# Nanobody variants against the toxin RelE

The target was the addiction module toxin RelE from the Patescibacteria group.

Target sequence: MQVIITPRVLKQYNRLPKTEQVKIKKKLLMLEQYPQEGKKLSGEYSELHSLKAWPYRIIYFIDNRQRKVYIVTISHRQGVYK

Starting nanobody, numbered sequentially along the chain: EVQLLESGGGEVQPGGSLRLSCAASGLTSDVFSQSWYRQAPGKQREWVSVIMPLNIIKYAESVKGRFTISRDNAKNTLYLQMSSLRAEDTAVYYCVRRSFDHDSPRDGFDKYWGQGTLVTVKP

Folding the sequences together gives this model.
């Protein structure tokens, strides 16, 4: 499946340290072949998936009809910036 | 701080229509979902509808085809258009906003609730 990244997500990615960028890029490449690897979010959010890339997780949506994976955001666990 | 204020509740006859609004202020996130929940007297709170990022919309089975969720980003307002109302739709309706930017220690994501607006469908 094709992985789609928005300008917002690209900006998030570009602000990461280089070592984190490498890790996130590897996870995004994996999603092209294995889009089901992440876990579904619970409840009403079950259309969204979460893939771990500690200390981040990648929130994404799988559009099976268009065969695309849309990256929603790169979320930082536990608000580390506190 | 994020604040959510519901309005548009009231009394209506069966088969009638109402439009609920939820005005938001103090917004700090641009990746979020917005939901409606309701709680009938003596019952547990239940989910009604959600708009997720990428405008992915879902409805509870009990309201599909009768309720429409929408939003106006310029006004920071969420709506619920309710049609073909039934007695079982009588409840306090709550607006909910959840940020996906950062995990929360409690819920995995930040979540905010309004105080609610009452909808009464007369028998």
């Amino acid at each position: 499946m094709q992985v789609i990244i928005t300008p917002r997500v690209l900006k998030q990615y570009n602000r990461l340290p280089k070592t984190e960028q490498v890790k996130i890029k590897k996870k995004l490449l994996m999603l092209e072949q294995y889009p089901q690897e992440g876990k579904k979010l619970s409840g009403e959010y079950s259309e969204l998936h979460s893939l771990k890339a500690w200390p981040y997780r990648i929130i994404y949506f799988i559009d099976n009809r268009q065969r695309k994976v849309y990256i929603v955001t790169i979320s930082h666990r536990q608000g580390v910036y506190k | 701080e994020v604040q959510l204020l519901e309005s548009g509740g009231g009394e209506v006859q069966p088969g009638g229509s109402l439009r609920l609004s939820c005005a938001a202020s103090g917004l700090t996130s641009d990746v979020f979902s917005q939901s409606w929940y309701r709680q009938a007297p003596g019952k547990q709170r239940e989910w009604v509808s959600v708009i997720m990022p990428l405008n992915i919309i879902k409805y509870a089975e009990s309201v599909k085809g009768r309720f429409t969720i929408s939003r106006d980003n310029a006004k920071n307002t969420l709506y619920l258009q309710m049609s073909s109302l039934r007695a079982e739709d009588t409840a306090v309706y709550y607006c909910v906003r959840r940020s996906f930017d950062h995990d929360s220690p409690r819920d995995g994501f930040d979540k905010y609730w309004g105080q609610g607006t009452l909808v009464t469908v007369k028998p």

All structures and binding changes described here are computational predictions, not experimental observations.

## Trial 1: S35Y

S35Y, in CDR1, gave a far poorer predicted binder than the starting design. The serine had only grazed target E44 and Y45, and the tyrosine variant could not be placed reliably. There was probably too little room for an aromatic ring.

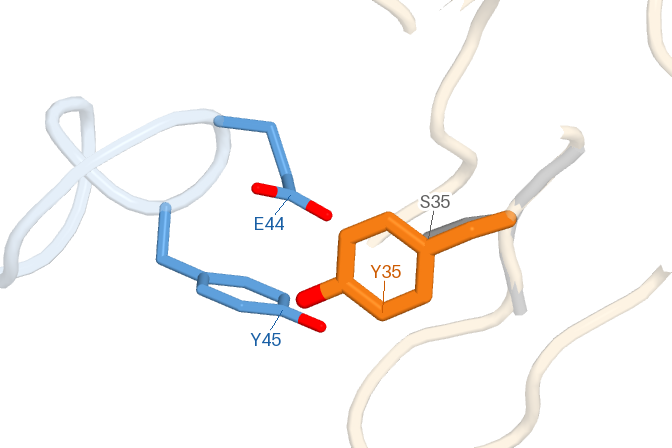
S35Y laid onto the earlier pose near target E44 and Y45, with the old side chain gray, the new one orange and target residues blue. Each close-up shows one of several predicted models, with close polar atoms joined by dashes; some don't hold up in repeat predictions, and the text doesn't count them.

## Trial 2: I56Y

I56Y, in CDR2, was predicted to be strongly deleterious relative to the start. The isoleucine had rested against target E47 and F61, and no convincing complex emerged with tyrosine. The larger, more polar side chain may have fitted this patch badly.

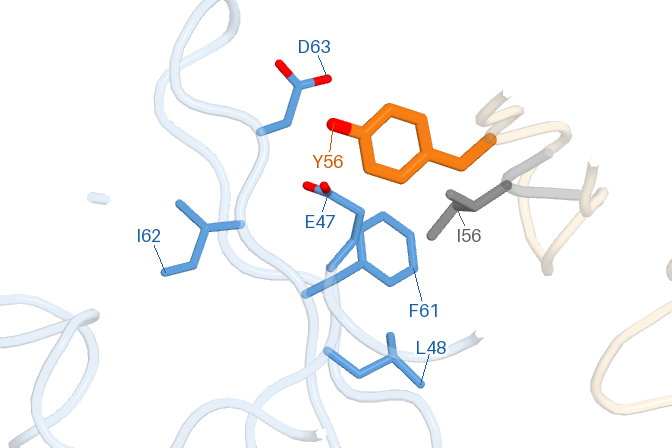
I56Y beside target E47, L48 and F61.

## Trial 3: F100L/D103W

The CDR3 pair F100L/D103W made a much better predicted binder and became the best design so far. Binder D103 had formed a salt bridge with target R57. Tryptophan instead lay against R57, S75, H76 and R77, keeping the backbone hydrogen bond to H76 and adding another to Q78. Binder L100 retained the backbone bond to target S75 but lost the phenylalanine's packing against Y45 and L48.

Elsewhere, binder S29, R98 and D101 gained hydrogen bonds to target R8, Y45 and T73, respectively, while binder D30 lost its salt bridge to R8. The broad indole surface plausibly drove the improvement, although neither mutation was tried alone.

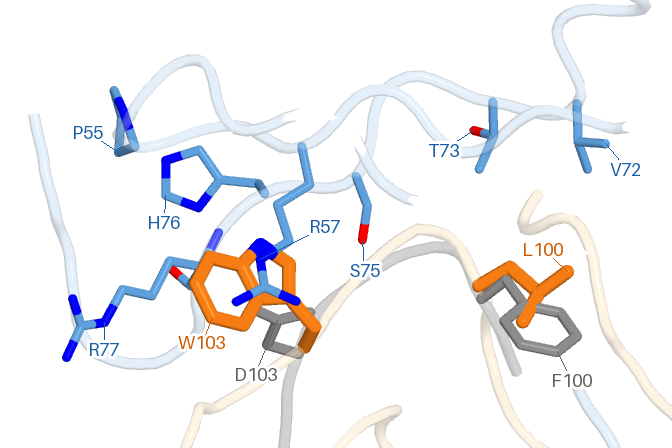
F100L/D103W with target R57, S75, H76 and R77.

## Trial 4: D30S

With D30S in CDR1, the nanobody was much less likely to bind, by the model, than the best design so far. The aspartate had made only marginal contact with target R8, yet the serine variant had no dependable pose. That contact hardly explains so large a loss, though longer-range attraction to the arginine may have mattered.

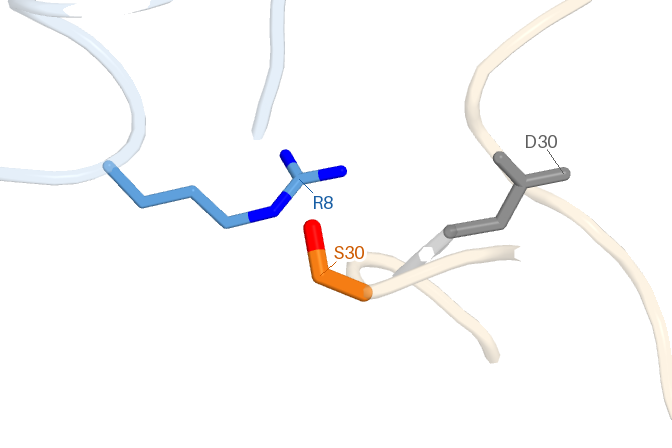
D30S laid onto the earlier pose beside target R8.

## Trial 5: W103E

W103E yielded a poorer predicted binder. Glutamate kept the backbone bonds to target H76 and Q78 and formed salt bridges with R57 and R77, but gave up the packing against S75 and H76. This suggested that covering the surface with a large ring was worth more than matching the arginines' charge.

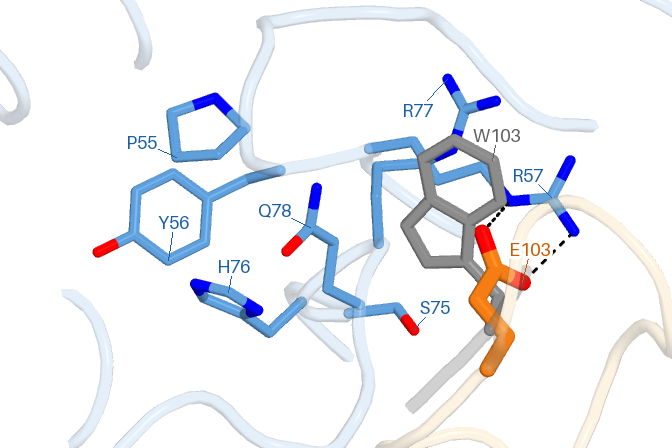
W103E among target R57, S75, H76, R77 and Q78.

## Trial 6: L54S/D110S

Combining L54S in CDR2 with D110S in CDR3 was predicted to be highly deleterious. Binder L54 had packed against target F61 and Y70, and binder D110 had hydrogen-bonded to target Q78. The variant's placement was uncertain. Removing a hydrophobic partner from the aromatic rings was a plausible cause, but the two effects could not be separated.

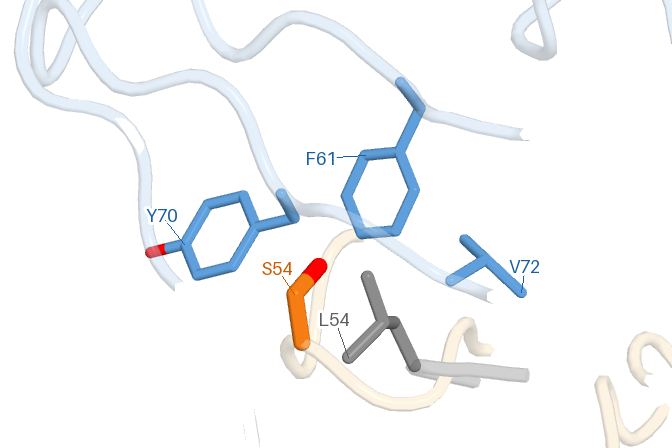
L54S near target F61, Y70 and V72.

## Trial 7: M52D

The CDR2 mutation M52D made binding far less likely, by the model. Methionine had nestled against target Y45, E47 and L48, whereas aspartate gave no credible complex. A short, charged side chain would probably lose that packing and be repelled by E47.

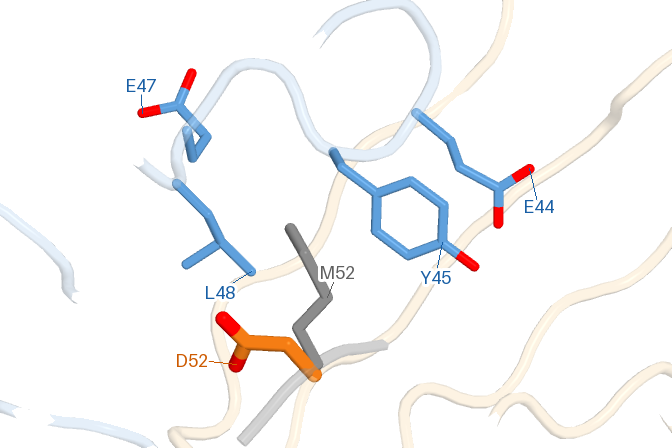
M52D laid onto the earlier pose near target E44, Y45, E47 and L48.

## Trial 8: M52I/H102S

M52I/H102S was a poorer predicted binder than the best design so far. Isoleucine still reached target Y45 and L48 but not E47. In CDR3, S102 kept the backbone bond to target S75 and lost the histidine's packing against Q78. Binder D30 regained its salt bridge with target R8, while binder Y37 and K58 lost packing against target E44 and E47, respectively. Either isoleucine's branched shape or the missing histidine ring could have been responsible.

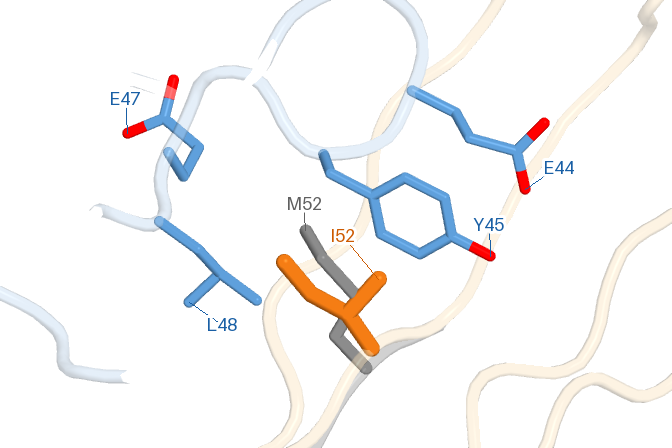
M52I with target E44, Y45, E47 and L48.

## Trial 9: V31I/R98M

V31I in CDR1 together with R98M in CDR3 was predicted to be severely deleterious. Binder V31 had touched target R8, and binder R98 had both packed against and hydrogen-bonded to target Y45. With no trustworthy structure for the variant, crowding at position 31 could not be distinguished from loss of the arginine's interactions.

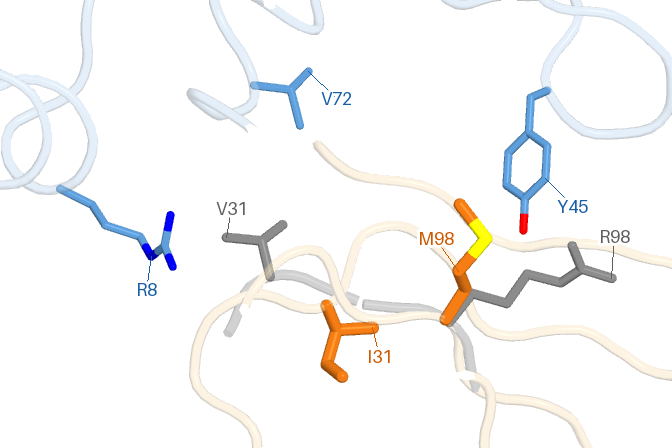
V31I/R98M laid onto the earlier pose with target R8, Y45 and V72.

## Trial 10: M52L

M52L was predicted to be beneficial and was carried forward alongside F100L/D103W. Leucine packed against target Y45 and L48 without methionine's contact with E47. Binder S33 gained packing against Y45, while binder R98 lost its hydrogen bond to that tyrosine. Isoleucine had reached the same target residues, so the contacts do not explain the gain. Leucine, less flexible than methionine and branched farther from the backbone than isoleucine, may simply have fitted better.

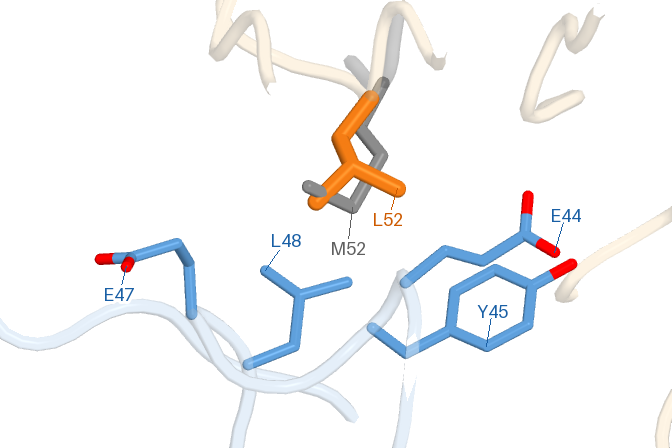
M52L with target E44, Y45, E47 and L48.

## Trial 11: R98L

R98L produced a far poorer predicted binder than the new best design so far. The arginine had still leaned on target Y45, and the leucine variant lacked a well-defined pose. Arginine's reach, or its positive charge near an acidic target loop, may have been needed.

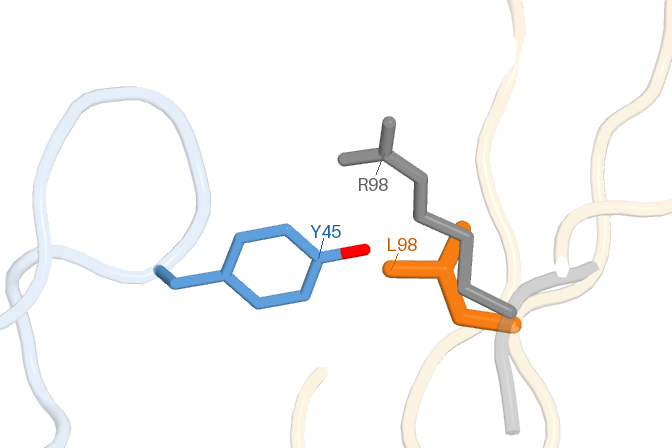
R98L laid onto the earlier pose beside target Y45.

## Trial 12: R98G/F109I

The CDR3 variant R98G/F109I was much less likely to bind, by the model. Binder R98 had contacted target Y45, and binder F109 had sat against target L41, Y45 and I59. No reliable arrangement was found for the variant. Given the R98L result, losing the arginine may have been enough, leaving the effect of F109I unknown.

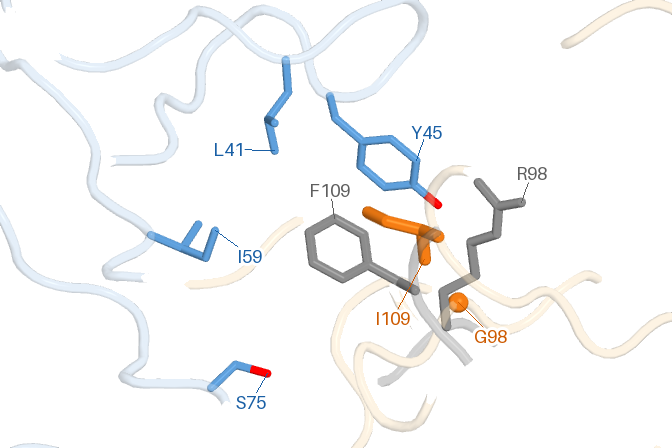
R98G/F109I with target L41, Y45, I59 and S75.

## Trial 13: S99D

S99D, in CDR3, was predicted to be strongly deleterious. Neither serine nor aspartate made lasting contact with the target. Nearby, binder D30 gained a salt bridge with target R8, while binder S29 and S33 lost hydrogen bonds to target R8 and Y45, respectively. These mixed changes did not account for the drop, which may have reflected an altered loop conformation.

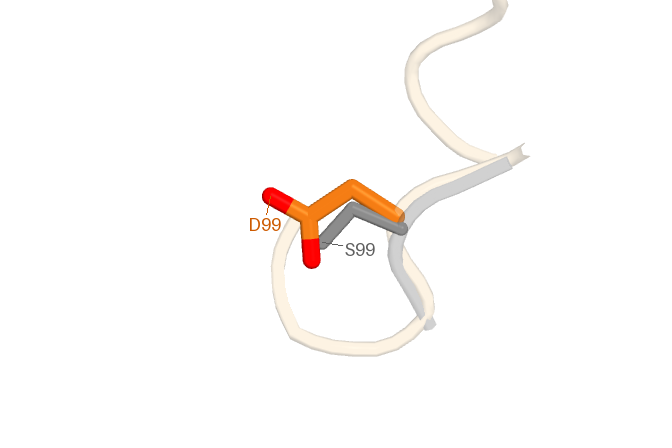
S99D, with no target residue close enough to be drawn.

## Trial 14: S99D/F109A

S99D/F109A gave a better predicted binder, and both mutations joined the best design so far. Binder D99 again made no steady target contact. Binder A109 gave up the phenylalanine's packing against target L41, Y45 and I59 and only brushed Q78. Binder D30 gained a salt bridge with target R8 and binder L52 reached target E47, while binder S29, S33 and D110 lost hydrogen bonds to the target.

Since S99D alone had fared badly, F109A was what made the difference in that background. Removing the ring may have let the aspartate-bearing loop settle differently, but F109A was not tried alone.

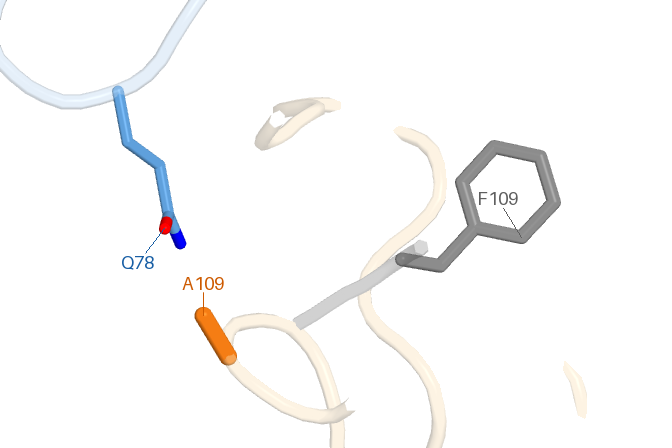
F109A near target Q78, with the old binder laid onto the new pose.

## Trial 15: D101S

D101S, in CDR3, left the nanobody far less likely to bind, by the model. Aspartate had formed a salt bridge with target R8 and a hydrogen bond with T73. Serine lost both, although it hydrogen-bonded to R8, added a backbone bond to S75 and kept the one to H76. Binder W103 and K111 also lost packing against target W54 and Y45, respectively. Neutral hydrogen bonds apparently could not replace the carboxylate.

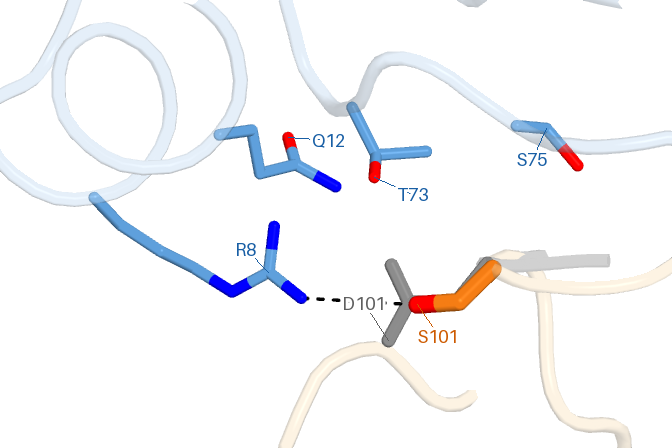
D101S with target R8, Q12, T73 and S75.

## Trial 16: L52I/S104R

L52I/S104R was a much poorer predicted binder than the best design so far. Isoleucine kept contact with target L48 but lost Y45 and E47. In CDR3, R104 only skimmed target Q78, as serine had. Binder W103 lost its packing against target W54 and its hydrogen bonds to the P55 and Q78 backbones. A worse fit at position 52 or added positive charge near the target's arginines could each have contributed.

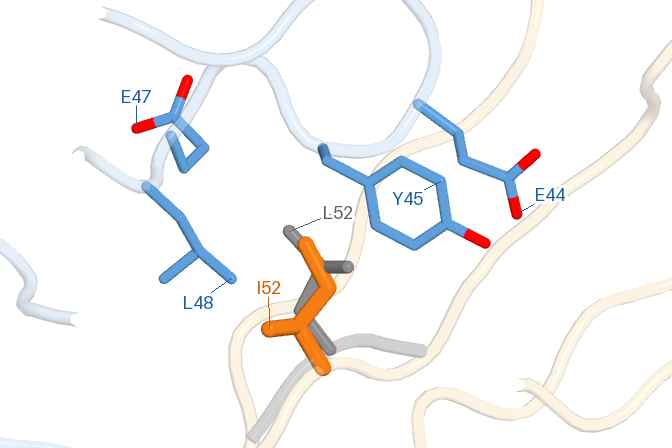
L52I with target E44, Y45, E47 and L48.

## M52L/S99D/F100L/D103W/F109A

The best design overall came from trial 14. It was a far better predicted binder than the start, with a confidently modelled interface.

Final sequence: EVQLLESGGGEVQPGGSLRLSCAASGLTSDVFSQSWYRQAPGKQREWVSVILPLNIIKYAESVKGRFTISRDNAKNTLYLQMSSLRAEDTAVYYCVRRDLDHWSPRDGADKYWGQGTLVTVKP

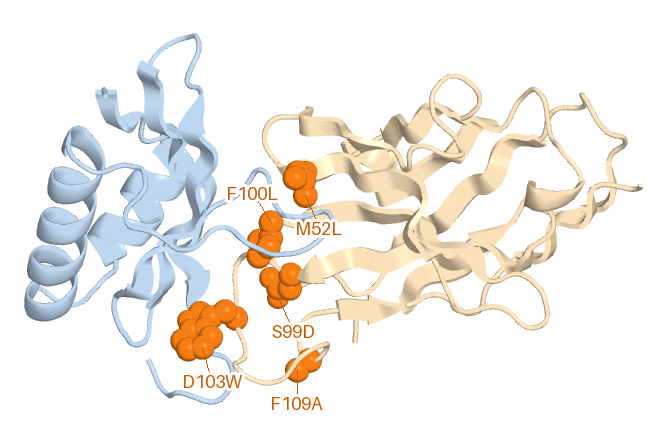
The final complex, with the target pale blue, the binder pale orange and side chains that differ from the start as orange spheres.

## What this target wants from a binder

The predictions favor a CDR3 whose backbone at positions 100 to 103 hydrogen-bonds along target S75, H76 and Q78. Within that stretch, they prefer tryptophan to glutamate at 103, covering target W54, P55, R57 and R77, and aspartate to serine at 101, facing target R8 and T73. Binder D30 supplies further negative charge beside R8.

In CDR2, the predictions favor medium-sized aliphatic side chains: L52 against target Y45, E47 and L48, I56 against target E47 and F61, and probably L54 against target F61 and Y70. They also favor binder R98 beside target Y45, and a small residue at binder position 35, where serine joined framework Y37 in hydrogen-bonding to target E44.

The changes to avoid, by the model, are tyrosine at binder positions 35 or 56, aspartate and possibly isoleucine at 52, and loss of the charged side chains at 30, 98 or 101. S99D was favored only together with F109A, so the two are best carried as a pair.